Tuning a minibinder against a DUF1540 protein

The starting design is an 80-residue helical minibinder that lays its second and third helices against a patch, made mostly of loops, on a DUF1540 domain-containing protein from Eubacteriales. All structures and changes in binding here are computed, not measured.

Target: MIKSNLNCIVSSCAYNNDGYCYASHIKINGYDAINSKDTNCETYVKGSFESLSSKSDEVITNSQNISCSAKNCTYNFYGGCNADHVLISTRDSKCDTFRIKN

Starting design: SLLSKKELDIEIKKAIKEAEKLKKEAKGFSHLSKLVRKLMINIRNMKKVNKKGDDPELANNYYDKVEGYKKEIKKLLAAQ

Predicted starting complex, target first:
């Protein structure tokens, strides 16, 4: 069962649980990015999900909870993300979905 | 420049009323209805963040997305 169109494989992040993000919102940096490696998730916090999961009202983050400064990305939509699916990669918490505009 | 908490409170009320109107106008159009759903999600998030009041940049980011979705929905409705 797919619970969100946002996946994150950064297992060292405190908000990550089973490939999903539980932060209320995430910020993607990369104002002048021209490829995925120029982006990063600013919301990343080193830690375990167990230390944050004391609350019963856990909501899985999706692409509508993204603010993104990567103005060169074709999916950037008024500072948010309009991609059908978003993947945040392990290395440097970068957005693998990034695609430069023509 | 960033809108203040009070300015955003006014904009949230306006956005809710307009989203209800756009929802009715988008009824029966699959793509438009999906965009209205995204609009409503961003309004809810704007309201939540603005109520908490500790992150005006985030609240304004949701505001920008709300304005963007309204603009896109109206553009597509006019093209019908």
């Amino acid at each position: 069962m797919i619970k969100s169109n946002l996946n994150c494989i950064v297992s060292s992040c405190a908000y990550n649980n089973d490939g999903y993000c539980y932060a209320s919102h995430i910020k993607i940096n990369g104002y002048d990015a021209i490829n995925s490696k120029d982006t990063n998730c600013e919301t990343y916090v080193k830690g375990s999900f167990e230390s944050l999961s004391s609350k019963s009202d856990e909501v899985i983050t999706n692409s509508q909870n993204i603010s993104c400064s990567a103005k060169n990305c074709t999916y950037n939509f008024y500072g948010g993300c309009n991609a059908d699916h978003v993947l945040i990669s392990t290395r440097d918490s970068k957005c693998d979905t990034f695609r430069i505009k023509n | 420049s960033l809108l203040s908490k009070k300015e955003l409170d006014i904009e949230i009320k306006k956005a809710i009323k307009e989203a209800e109107k756009l929802k009715k106008e988008a009824k029966g159009f699959s793509h438009l209805s999906k965009l209205v759903r995204k609009l409503m999600i961003n309004i809810r998030n704007m309201k939540k963040v603005n109520k908490k009041g500790d992150d005006p940049e985030l609240a304004n980011n949701y505001y920008d997305k709300v304005e963007g979705y309204k603009k896109e929905i109206k553009k597509l409705l006019a093209a019908q």

From the binder's helix 2, Lys38 and Ile41 rest against target Gln64, Asn42 hydrogen-bonds to it, and Lys38 also bonds to target Asn82. From helix 3, Leu58 leans on target His25, while Asn61, Lys65 and Tyr69 span the target's short strand at Ile66 and Ser67 and the nearby loops. This design begins as the current lead, and each mutant is built on whichever design holds that place.

The first mutant changes isoleucine 41 to leucine, where helix 2 meets target Gln64. Relative to the current lead, it is predicted to be an equivalent binder, so isoleucine stays. Leucine rests on the same glutamine, probably offering a similar nonpolar surface.

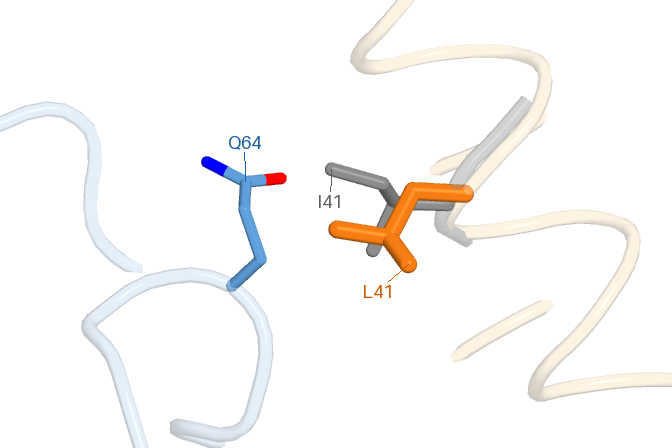
Isoleucine 41 to leucine beside target Gln64, with the old side chain gray, the new one orange and the target blue. Here and below, any dashes link polar atoms that lie close in one sampled model; the description keeps to bonds found in a majority of the models.

Next is tyrosine 69 to glutamate. This helix 3 tyrosine hydrogen-bonds to target Gln64 and Asn82 and lies against Phe77. The glutamate form is predicted to grip less tightly and is dropped. It has no reliable pose, but a charged group seems a poor substitute for a ring beside a phenylalanine.

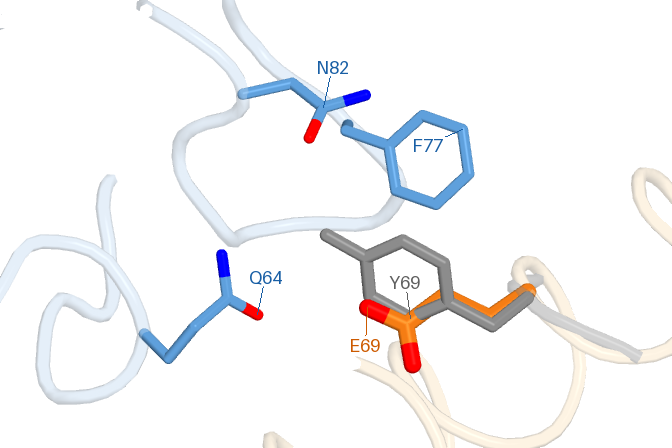
Tyrosine 69 to glutamate, overlaid on the earlier pose, with target Gln64, Phe77 and Asn82.

Tyrosine 62 to phenylalanine removes a hydroxyl from a helix 3 residue that only brushes target Ser24, His25, Gln64 and Asn65. Its computed effect is to reduce binding, so tyrosine stays. The mutant's placement is uncertain, and such faint starting contacts do not explain the loss.

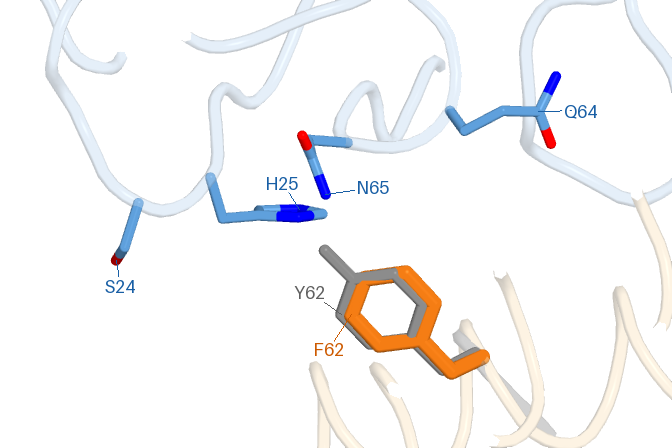
Tyrosine 62 to phenylalanine near target Ser24, His25, Gln64 and Asn65.

Leucine 58 to glutamine alters the helix 3 side chain leaning on target His25. This makes a poorer predicted binder than the current lead, with no dependable pose. The histidine ring may prefer a nonpolar neighbor to an amide.

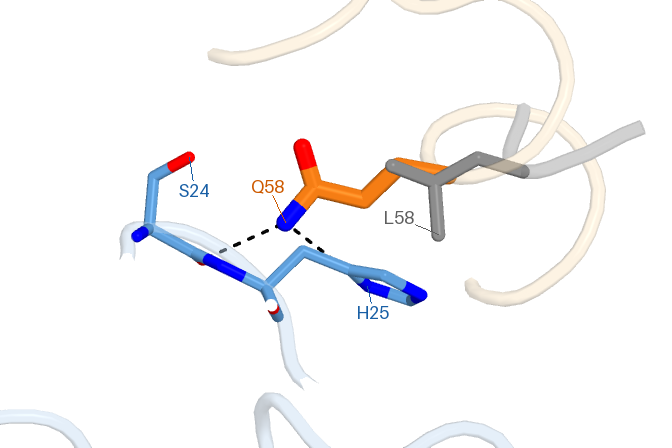
Leucine 58 to glutamine with target Ser24 and His25.

A double mutant on helix 3 takes tyrosine 62 to serine and glycine 68 to leucine. The tyrosine grazes target Ser24, His25, Gln64 and Asn65, and the glycine grazes target Phe77 and Tyr78. This form is expected to hold the target less tightly and is set aside. Its docking is unresolved, and either lost bulk at 62 or added bulk at 68 could be responsible.

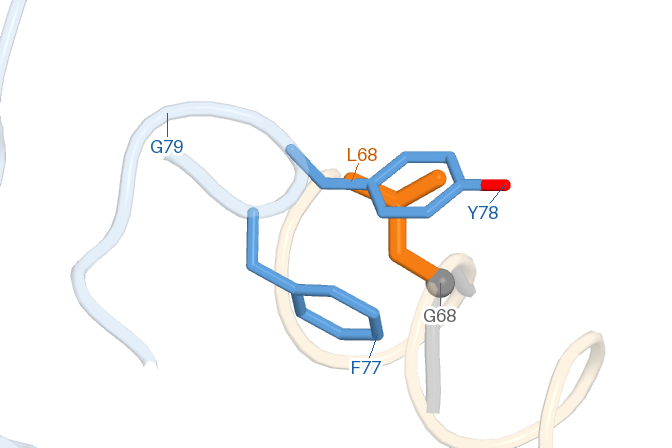
Glycine 68 to leucine, overlaid on the earlier pose, with target Phe77, Tyr78 and Gly79.

Another pair is asparagine 42 to serine and tyrosine 69 to asparagine. Both original residues hydrogen-bond to target Gln64, and the tyrosine also engages target Asn82 and Phe77. What the pair does in the prediction is reduce binding, and neither is kept. No clear pose emerges. The shorter side chains may fail to reach their partners, though their effects cannot be separated.

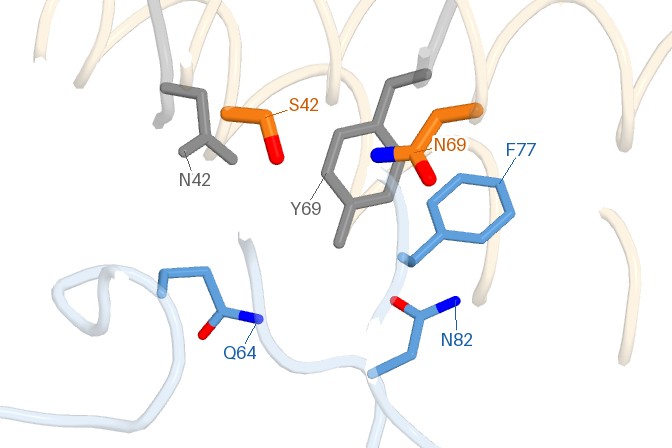
Asparagine 42 to serine and tyrosine 69 to asparagine, with target Gln64, Phe77 and Asn82.

Aspartate 55 to proline falls in the binder loop before helix 3, just within reach of target Lys27. The result is a poorer modelled binder than the current lead, and it cannot be placed reliably. Losing a negative charge near the lysine could matter, as could stiffening the loop.

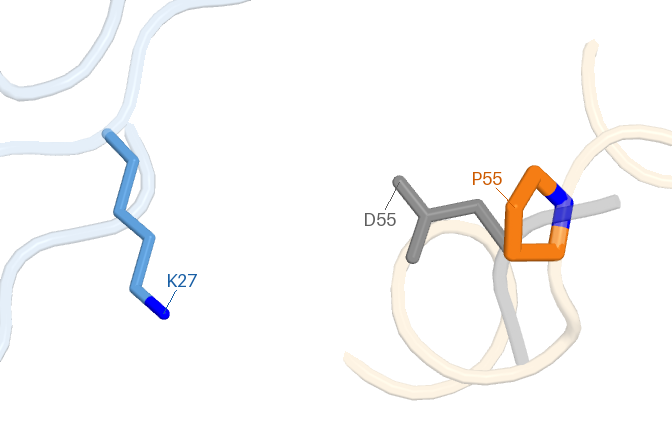
Aspartate 55 to proline near target Lys27.

Then comes lysine 65 to leucine. From helix 3, the lysine bonds to the target backbone at Gln64 and Ile66 and lies over Gly80. The leucine form is predicted to grip less tightly, so lysine stays. The pose is uncertain, plausibly because leucine's side chain has no hydrogen-bond donor for backbone carbonyls.

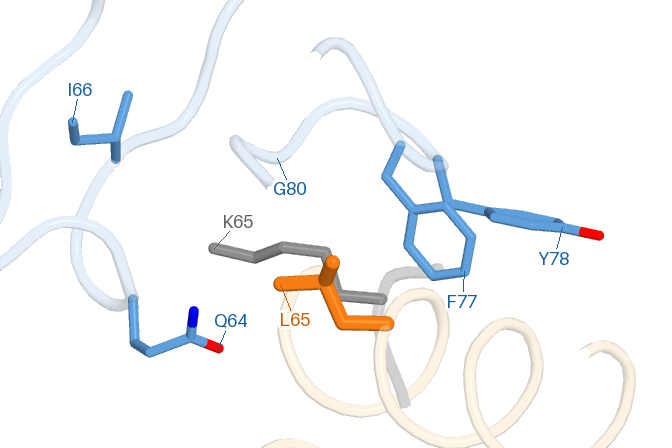
Lysine 65 to leucine with target Gln64, Ile66, Phe77, Tyr78 and Gly80.

The next mutant combines leucine 35 to tyrosine, at a helix 2 site without lasting target contact, with lysine 65 to arginine, at that same backbone-binding site. Together they are predicted to boost binding, and this becomes the current lead. Tyr35 only skims target Asn82. Arg65 keeps the lysine's contacts, adds a hydrogen bond to target Ser67 and lies against Tyr78. Binder Lys34 gains a salt bridge to target Asp84, binder Asn61 trades its earlier contacts for a hydrogen bond to target Ser67, and binder Tyr69 loses its bond to target Gln64. Arginine's broad, donor-rich tip is a tempting explanation, but the credit belongs to the pair.

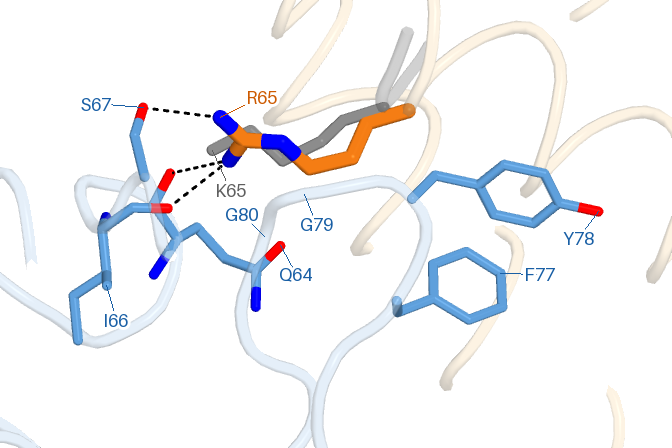
Lysine 65 to arginine with target Gln64, Ile66, Ser67 and Phe77 through Gly80.

Asparagine 45 to glutamine lengthens a helix 2 side chain in light contact with target Gln64 and Asn65. Against the current lead, it makes a poorer predicted binder and is dropped. Gln45 brushes only target Asn65, and binder Asn61 loses its bond to target Ser67. The extra methylene may carry the amide out of position.

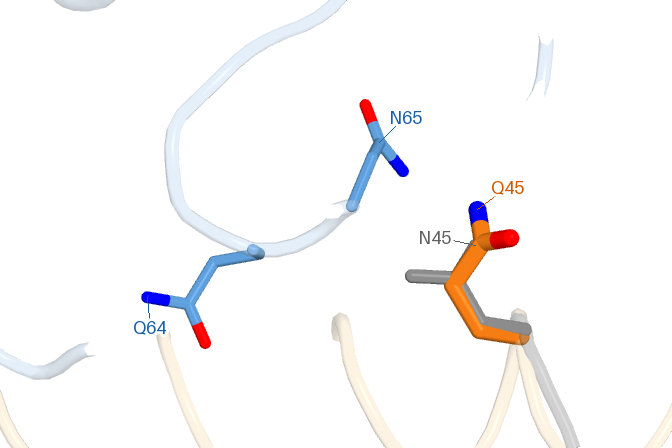
Asparagine 45 to glutamine with target Gln64 and Asn65.

Arginine 65 to glutamate reverses the charge of the residue bonding to target Ser67 and the backbone of Gln64 and Ile66. The glutamate form is predicted to grip far less tightly, so arginine stays. There is no trustworthy pose; a carboxylate probably repels the carbonyl oxygens that lysine and arginine can bond to.

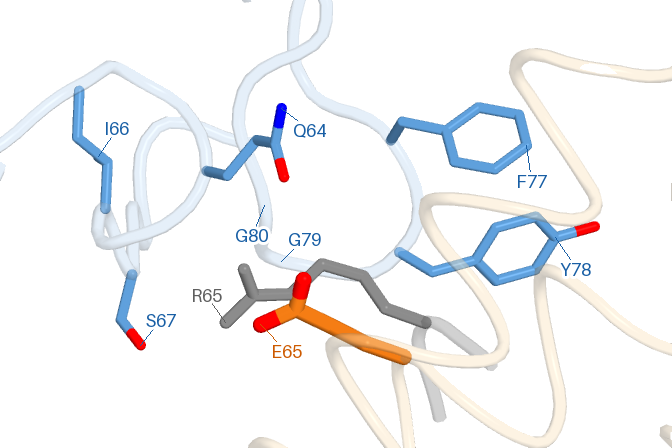
Arginine 65 to glutamate with target Gln64, Ile66, Ser67 and Phe77 through Gly80.

Isoleucine 41 to leucine returns, still facing target Gln64, in a binder now carrying Tyr35 and Arg65. Here its computed effect is to boost binding, and it joins the current lead. Leucine keeps the Gln64 contact. Binder Asn45 gains a bond to that glutamine's backbone as binder Arg65 loses its own, and binder Asn61 releases target Ser67. Since the same replacement was neutral earlier, its value seems to depend on the surrounding residues.

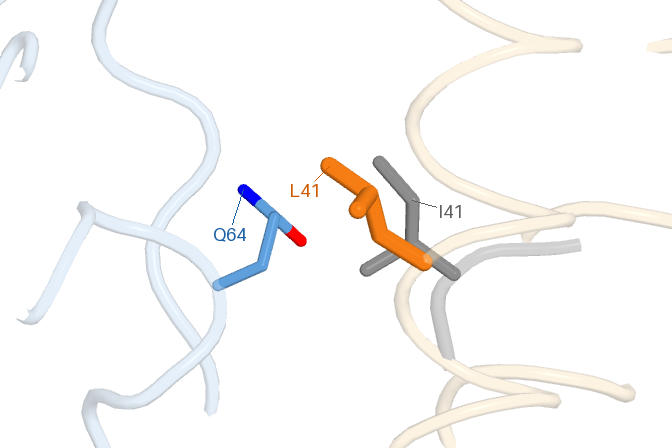
Isoleucine 41 to leucine with target Gln64.

Asparagine 42 to leucine comes with tyrosine 69 to tryptophan. The asparagine bonds to target Gln64, and the tyrosine sits among target Gln64, Phe77 and Asn82. This form is expected to grip less tightly and is not kept. Leu42 makes no lasting contact, and Trp69 retains only target Phe77. Binder Asn61 and Arg65 recover some earlier contacts, but Lys34 loses its salt bridge and Lys38 part of its hold. Lost polar contacts probably outweigh the gains, though neither replacement can be blamed alone.

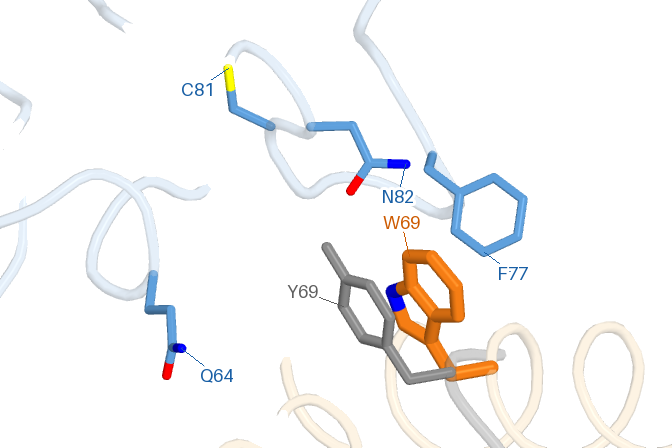
Tyrosine 69 to tryptophan with target Gln64, Phe77, Cys81 and Asn82.

Tyrosine 35 to arginine changes the helix 2 residue that skims target Asn82. It is predicted to reduce binding, so tyrosine stays. Arginine finds no stable partner on the target. Tyrosine evidently suits the site better, but so light a contact hardly explains why.

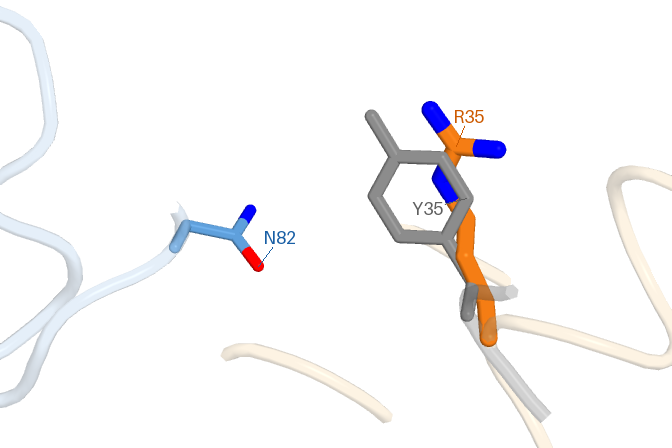
Tyrosine 35 to arginine near target Asn82.

A turn along helix 2 is lysine 38 to tyrosine. The lysine rests on target Gln64 and bonds to the side chain and backbone of Asn82. The replacement makes a far better predicted binder, which becomes the current lead. Tyr38 lies against target Gln64 and Asn82 and hydrogen-bonds to Asn5 and the backbone of Ala83. Binder Lys34 gains a bond to the backbone of target Asn82, while binder Tyr69 now rests on that asparagine instead of bonding to it. The ring probably supplies a broad surface for the flat amides while holding its hydroxyl out to new partners.

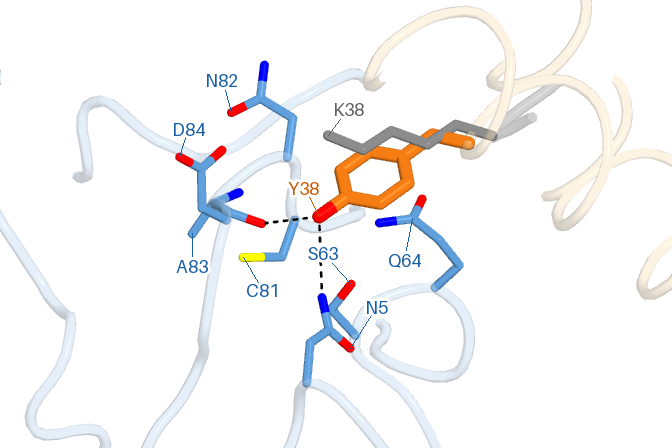
Lysine 38 to tyrosine with target Asn5, Ser63, Gln64 and Cys81 through Asp84.

Tyrosine 38 to threonine puts a smaller hydroxyl-bearing residue at the site touching target Asn5, Gln64, Asn82 and Ala83. The threonine form is computed to grip far less tightly, and tyrosine stays. Thr38 keeps only target Gln64. Binder Tyr62 and Arg65 gain bonds to that residue's backbone, but binder Asn45 loses its own, and Arg65 releases the backbone of target Tyr78 and Gly79. A hydroxyl apparently does little here without the ring's reach and surface.

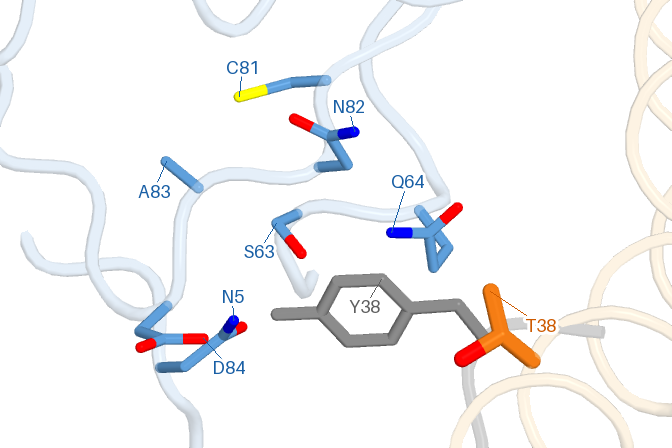
Tyrosine 38 to threonine with target Asn5, Ser63, Gln64 and Cys81 through Asp84.

Asparagine 45 to serine shortens a residue that now bonds to target Asn65 and the backbone of Gln64. It basically leaves predicted binding as it was, so the current lead stands. Serine keeps the Asn65 bond, and binder Tyr69 gains one to target Gln64, perhaps offsetting the lost backbone contact.

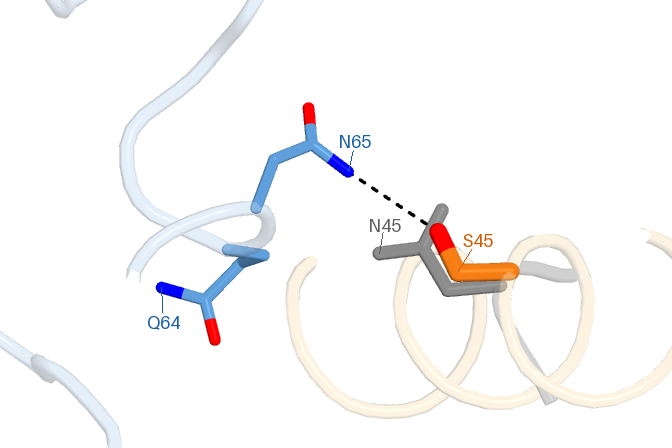
Asparagine 45 to serine with target Gln64 and Asn65.

Leucine 41 to glutamine puts a polar side chain where helix 2 rests on target Gln64. The mutant is modelled as a binder equivalent to the current lead, and leucine stays. Glutamine makes the same contact, suggesting that this site need not be strictly hydrophobic.

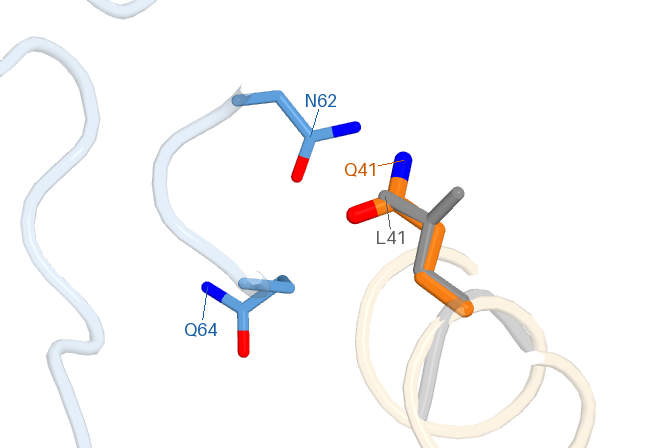
Leucine 41 to glutamine with target Asn62 and Gln64.

The best design overall carries leucine 35 to tyrosine, lysine 38 to tyrosine, isoleucine 41 to leucine and lysine 65 to arginine. It is predicted to bind far better than the start, through a confidently modelled interface.

Final design: SLLSKKELDIEIKKAIKEAEKLKKEAKGFSHLSKYVRYLMLNIRNMKKVNKKGDDPELANNYYDRVEGYKKEIKKLLAAQ

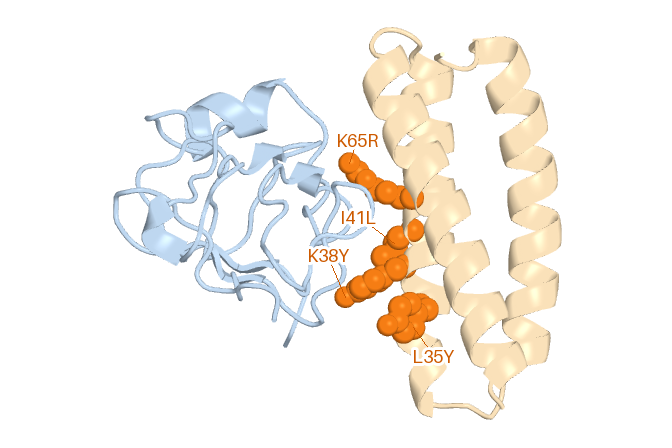
The final complex, with the target pale blue, the binder pale orange and side chains that differ from the start as orange spheres.

The predictions favor a binder that surrounds target Gln64 and hydrogen-bonds to the exposed backbone nearby. Binder positions 38 and 65 matter most: 38 wants a tyrosine reaching target Asn5 and Ala83, and 65 a long, positive donor, with arginine there and tyrosine at 35 the best pairing tried. In support, the models favor binder Lys34 opposite target Asp84, Asn42 bonding to target Gln64, Leu58 on target His25, and Tyr69 against target Phe77 and Asn82. Binder position 41 accepts leucine or glutamine, and 45 a short polar residue, asparagine or serine. The predictions argue against threonine at 38, leucine or especially glutamate at 65, glutamate at 69, glutamine at 45 or 58, and treating the binder's lightly touching Tyr35, Asp55 and Tyr62 as free to change.